# Tuning a minibinder against a DUF4160 protein

The target is a bacterial DUF4160 domain-containing protein, or possibly one domain of it.

Target sequence: MPRISMFFGIVVYMYYDDHKPPHFHASYEGLEAMFDFEGNLIKGFMLIRAQKLIKEWCSLHKKELKENWESARESKPLNWVEPLR

The starting design is a helical minibinder of 93 residues: SAAFAAADANSPERRKLIEEFEEYVDLYLAIEKKIERGGGKYSESEIYRFYDEADRIFREIVAKLQALEEGSEEIEDEFQKAYNELQRKLDEQ

The predicted pose of the binder on its target:
Amino acid sequence: MPRISMFFGIVVYMYYDDHKPPHFHASYEGLEAMFDFEGNLIKGFMLIRAQKLIKEWCSLHKKELKENWESARESKPLNWVEPLR
Amino acid sequence: SAAFAAADANSPERRKLIEEFEEYVDLYLAIEKKIERGGGKYSESEIYRFYDEADRIFREIVAKLQALEEGSEEIEDEFQKAYNELQRKLDEQ
């Protein structure tokens, strides 16, 4: 399970060949959830203050997220995405 | 199985968890308003403790949701909808 970013204790990752719709996974302080590329929660549970940071990060990196999703479905290496500062 | 899923959509346990989440939402919004109105009067450690309290309540709700053995998928969907609605309200502020 490749990590694609990490910021403020949040770890972001994607699975190869994952089910649609396009999404990523994040973990924070023992909670895990799936998010769309707008940062909306799809499944799982996440603290509100962590999701606020995830949503801000998504707004800056939607293109990279889409590119990583395509690479993951093609079993190509994923690229590290610039952490939120 | 199917009958159970439909019945659990309106179960007292489901309603109670949703009500607890709505109370959590009110608490979270009250914390943000309190900090804003404080104009910097609260220390970082005080602010951290405000959010720690809310986070603990959230984790208790999650633990209750995860302890539901059957019909939990529909209740989790309702929870995710309510969660995303809270986030939308926060974005509008």

The site centres on the target's loop from L41 to L47, which includes K43 and F45. Beside it lie target E29 and L31, and a helix bearing I48, R49, Q51 and K52. All structures and effects on binding here are computed, not measured.

Each candidate is compared with the working design, the best so far.

## D55L and R59F

Q: Would ordering D55L with R59F give me a better binder?

A: No, a far worse one is predicted. On binder helix 3, D55 forms a salt bridge with target R49, and R59 with target E29. Hydrophobic replacements can form neither, which may explain why the candidate finds no reliable binding position.

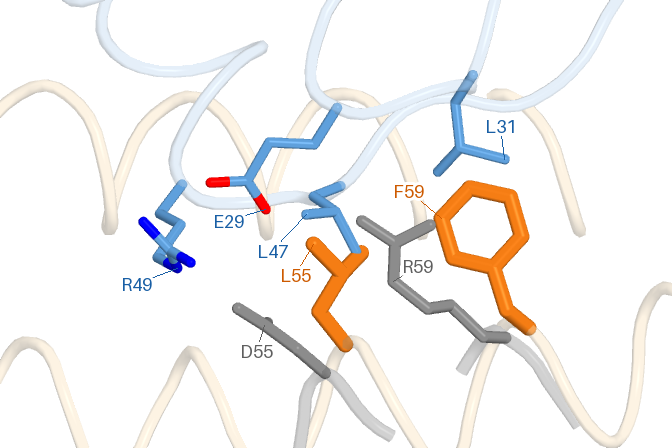
D55L and R59F overlaid on the earlier pose, with old side chains gray, new ones orange, and target E29, L31, L47 and R49 blue. Here and below, any dashes link polar atoms that lie close in one sampled model; the text counts only contacts that most of the models share.

## Y24A, V62W and L86S

Q: Would you expect Y24A, V62W and L86S to help the binder engage?

A: No, they are expected to hinder it severely. Binder Y24 and L86 originally rest against target I48, and V62 against target F45. Afterwards the binder's placement is uncertain. Smaller residues may uncover I48 while tryptophan crowds F45, but these effects cannot be separated.

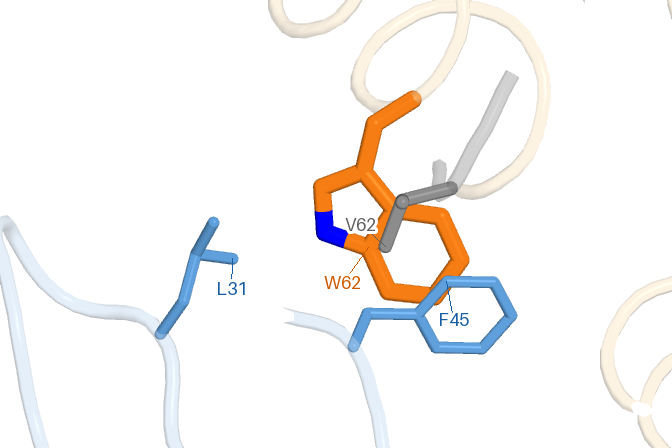
V62W beside target L31 and F45.

## F58A, V62M and L90I

Q: Does the design bind better with F58A, V62M and L90I?

A: No, predicted binding is far worse, and no convincing complex forms. Alanine removes the ring that binder F58 lays against target L31, M46 and L47. That looks costly, but V62M beside target F45 could also be responsible. Binder L90 only grazes target I48 beforehand.

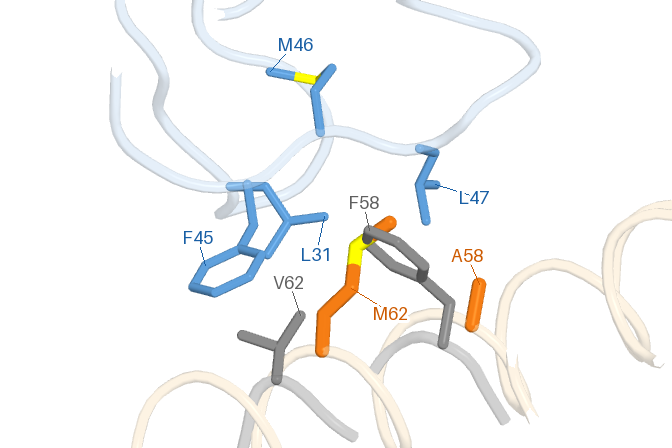
V62M and F58A with target L31, F45, M46 and L47.

## L65I

Q: Could you say whether the binder attaches better after L65I?

A: Yes, it is predicted to attach better. Both leucine and isoleucine at this helix 3 position touch target F45, and binder Q87 gains contact with target K55. Branching nearer the backbone may fit the ring better, though the contacts do not settle this. The working design takes I65.

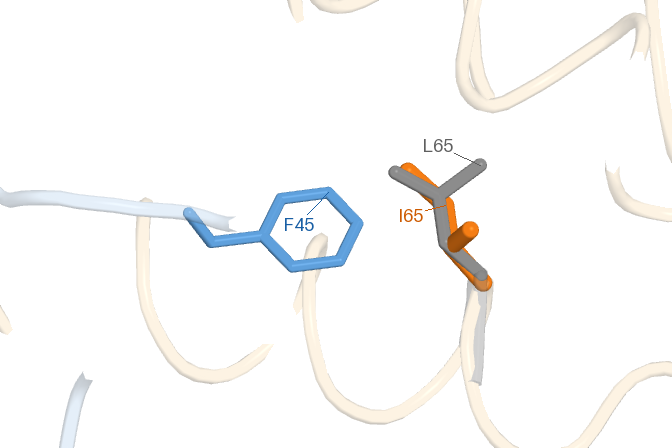
L65I next to target F45.

## D52N, Q80N and Q87L

Q: Would D52N, Q80N and Q87L give me a better binder than I have now?

A: Yes, a better binder is predicted. On binder helix 4, N80 still touches target L41, leaves K43, and hydrogen-bonds to the backbone of I42 instead of G44. Binder L87 keeps target Q51 and trades K55 for I48, a plausible hydrophobic match. Binder N52 merely brushes target R49. The swaps share the credit and all carry forward.

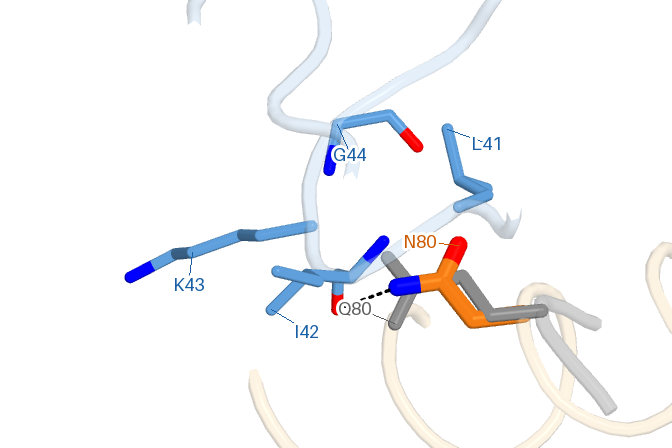
Q80N along target L41, I42, K43 and G44.

## Y83H

Q: Should Y83H help the binder engage the target?

A: No, it is expected to hinder engagement. Binder Y83 lies against target L41, M46, I48 and Q51 and hydrogen-bonds to the M46 backbone. Histidine retains only I48, probably because it is too short to span the site. New hydrogen bonds from binder N80 and N84 apparently do not compensate, and Y83 stays.

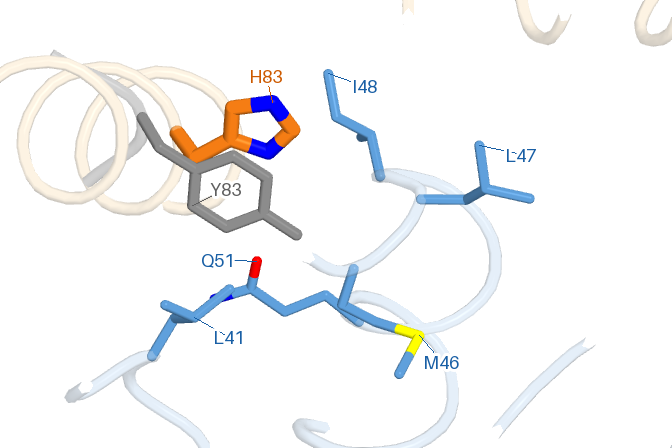
Y83H among target L41, M46, I48 and Q51.

## F58Y, L87F and L90D

Q: Is binding better with F58Y, L87F and L90D?

A: No, it is computed to be far worse. Yet binder Y58 adds a hydrogen bond to the target M46 backbone, and F87 extends to target K52 and K55. Meanwhile, binder D90 has no lasting contact and L86 loses target I48. Burying a hydroxyl or disturbing the hydrophobic cover of I48 may outweigh the added contacts.

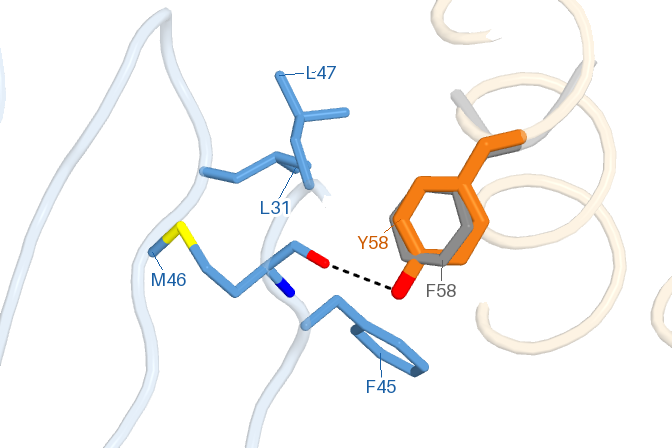
F58Y with target L31, F45, M46 and L47.

## E32Y, Y83L and L86I

Q: After E32Y, Y83L and L86I, does the binder attach better than before?

A: No, it is modelled to attach less well. Binder Y32 cannot keep the salt bridge that E32 makes with target K52, and I86 loses target I48. Binder L83, like histidine, touches only target I48 and lacks the M46 backbone bond. Any of these losses could contribute.

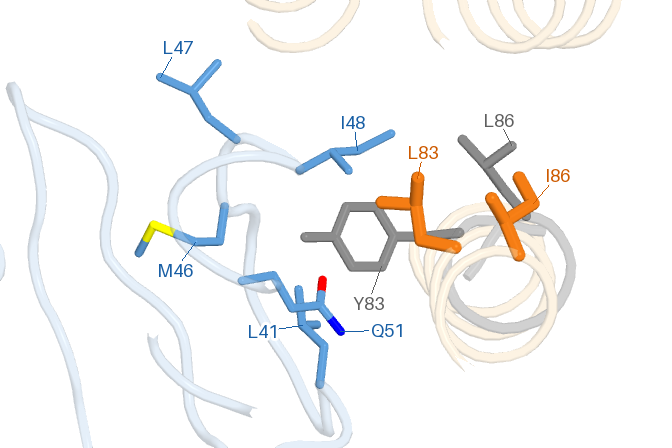
Y83L and L86I near target L41, M46, I48 and Q51.

## V62M

Q: Would ordering V62M alone get me a better binder?

A: No, the prediction is a far worse binder. Methionine keeps valine's contact with target F45 and adds L31, while binder L87 loses target I48. These modest changes hardly explain so large a drop. Perhaps the longer side chain wedges the surfaces apart.

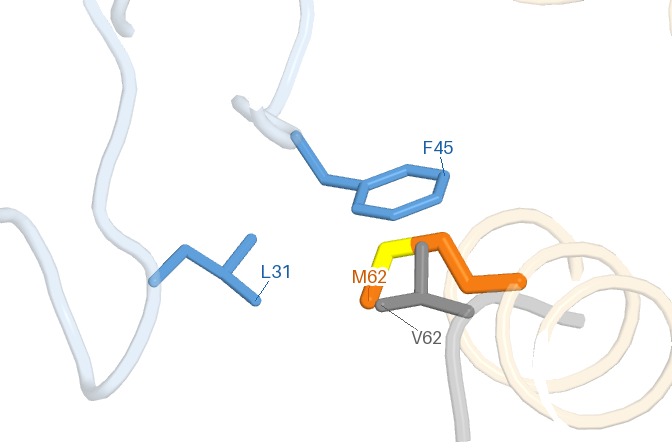
V62M beside target L31 and F45.

## Y48D and N52D

Q: Would you expect Y48D and N52D to aid engagement?

A: Yes, they are predicted to help. Binder Y48 has no stable target partner, and N52 only skims target R49. As aspartates, both helix 3 positions form salt bridges with that arginine, suggesting a gain from complementary charge. Both are kept, returning position 52 to its starting residue.

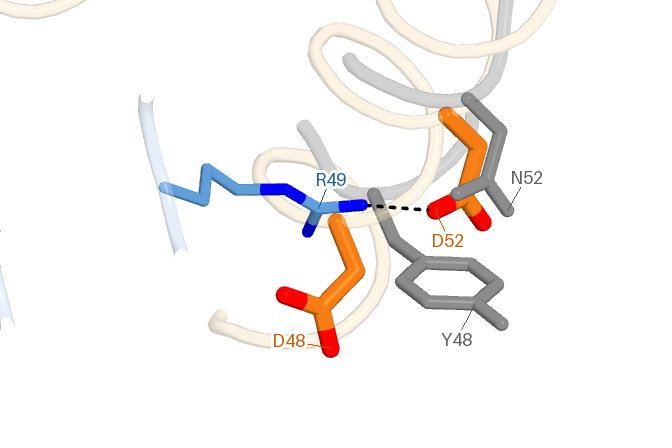
N52D and Y48D with target R49.

## Y28F, N80S and N84I

Q: Does the design bind better with Y28F, N80S and N84I?

A: Yes, predicted binding improves. On binder helix 2, F28 keeps target I48 and adds R49 and K52. Binder S80 leaves target L41 for G44 and F45, hydrogen-bonding to the G44 backbone. Binder I84 exchanges a bond to the target L41 backbone for contact with L41 and I42. A closer hydrophobic fit may be the shared benefit, and all three join the working design.

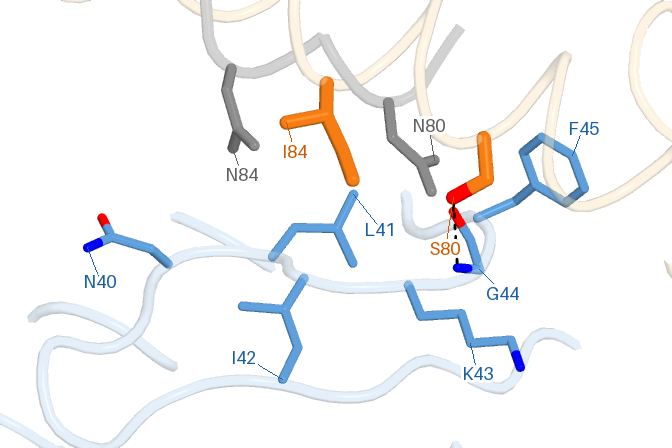
N80S and N84I along the target stretch from N40 to F45.

## Y51F and L90V

Q: Could you say whether Y51F and L90V make the binder attach better?

A: No, it is predicted to attach about as before. Binder V90 touches target I48, as L90 now does. Binder F51 stays against target R49, although the hydrogen bond there disappears, as do the salt bridges from binder D52 and D55. The contacts leave unclear why this costs so little. Neither swap is kept.

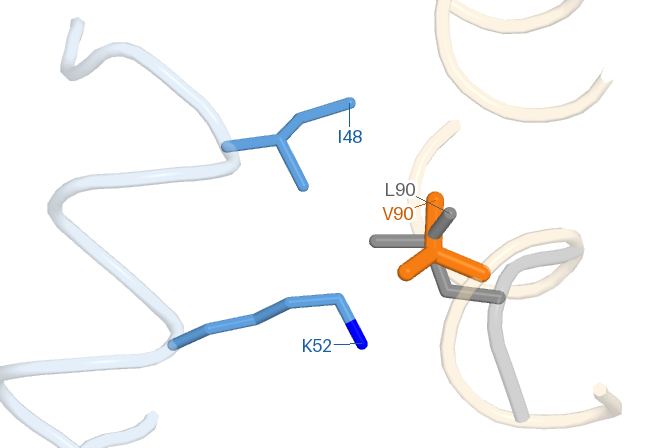
L90V near target I48 and K52.

## K16A and R59I

Q: Would I get a better binder by ordering K16A and R59I?

A: No, a worse one is expected. Binder position 16 has no lasting target contact either way. The likelier cause is R59I, which replaces a salt bridge and a backbone hydrogen bond to target E29 with glancing contact at E29 and L31.

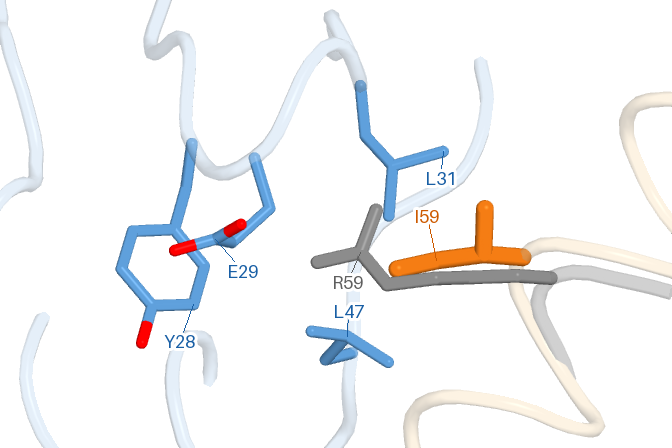
R59I with target Y28, E29, L31 and L47.

## K41R and F79A

Q: Should K41R and F79A help the binder engage?

A: No, modelled engagement is weaker. Binder position 41 sits in a loop and engages the target in neither form. Binder A79 still reaches target F45, but offers much less surface than phenylalanine, a plausible cost. Binder E73 also loses its salt bridge with target K43, and L90 its contact with target I48.

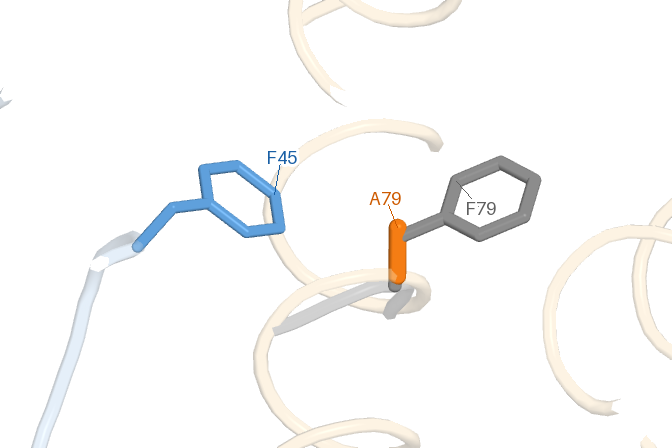
F79A beside target F45.

## Y51Q and E76L

Q: Is the target bound better with Y51Q and E76L?

A: No, computed binding is far worse. Binder Y51 lies against target R49 and hydrogen-bonds to it, whereas glutamine scarcely reaches it. Binder position 76 only grazes target F45 either way, while contacts elsewhere with target L41, K43 and I48 drop out. Since the F51 candidate holds up, the ring at 51 probably matters, though E76L may contribute.

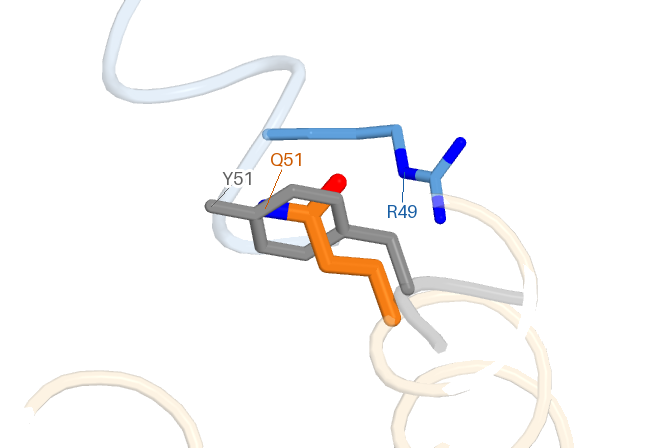
Y51Q next to target R49.

## I57K and I84Q

Q: Can you tell me whether the binder attaches better after I57K and I84Q?

A: No, predicted attachment is about the same. Binder position 57 has no regular target partner before or after. Binder Q84 keeps target L41 and I42 and adds a hydrogen bond to the I42 backbone. Polar contacts elsewhere are both gained and lost, perhaps cancelling out. The working design is unchanged.

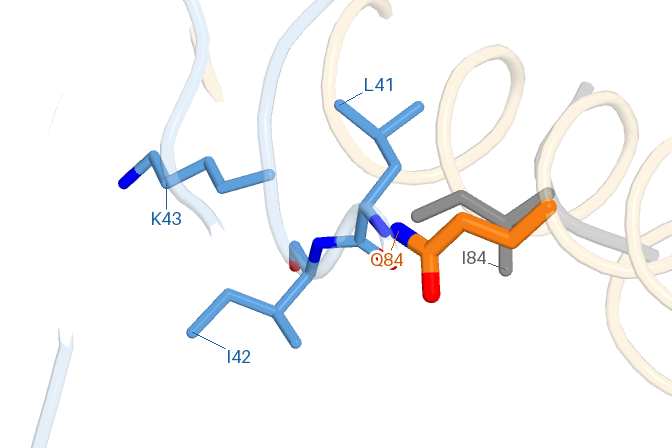
I84Q with target L41, I42 and K43.

## What this target wants

The best design overall comes from the Y28F, N80S and N84I candidate: SAAFAAADANSPERRKLIEEFEEYVDLFLAIEKKIERGGGKYSESEIDRFYDEADRIFREIVAKIQALEEGSEEIEDEFSKAYIELLRKLDEQ

It differs from the start by Y28F, Y48D, L65I, Q80S, N84I and Q87L. It is predicted to bind far better, with a confidently modelled interface.

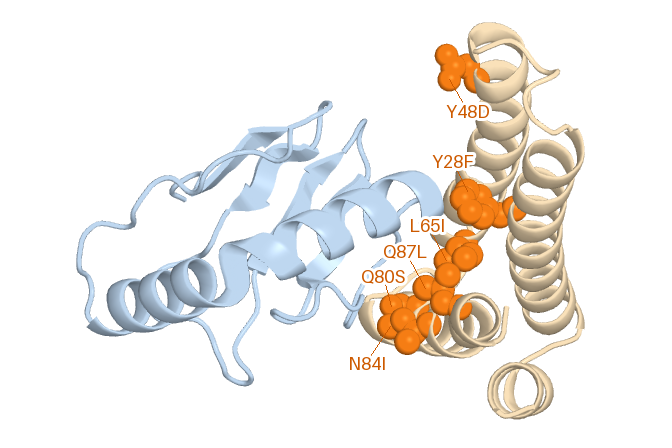
The final complex, with the target pale blue, the binder pale orange and side chains that differ from the start as orange spheres.

The predictions favor a closely fitted hydrophobic centre around target F45: aromatic rings at binder 58 and 79, compact valine at 62 and isoleucine at 65. Along the target loop, they favor tyrosine at binder 83 and, as part of a group of swaps, serine at 80, both bonding to the backbone. Binder 84 appears to accept isoleucine or glutamine. Target I48 is covered by binder Y24, F28, L87 and L90.

Around that centre, they favor complementary charge: binder R59 for target E29, binder E32 for target K52, and binder E73 and D77 for target K43. Target R49 suits a ring at binder 51 with aspartates at 52 and 55. Binder D48 is retained too, although its salt bridge does not persist in the final model.

The predictions argue most directly against methionine at binder 62 and histidine at 83, each tested alone. Combined swaps also caution against removing the rings at 51, 58 and 79, or replacing salt-bridging residues with hydrophobic ones.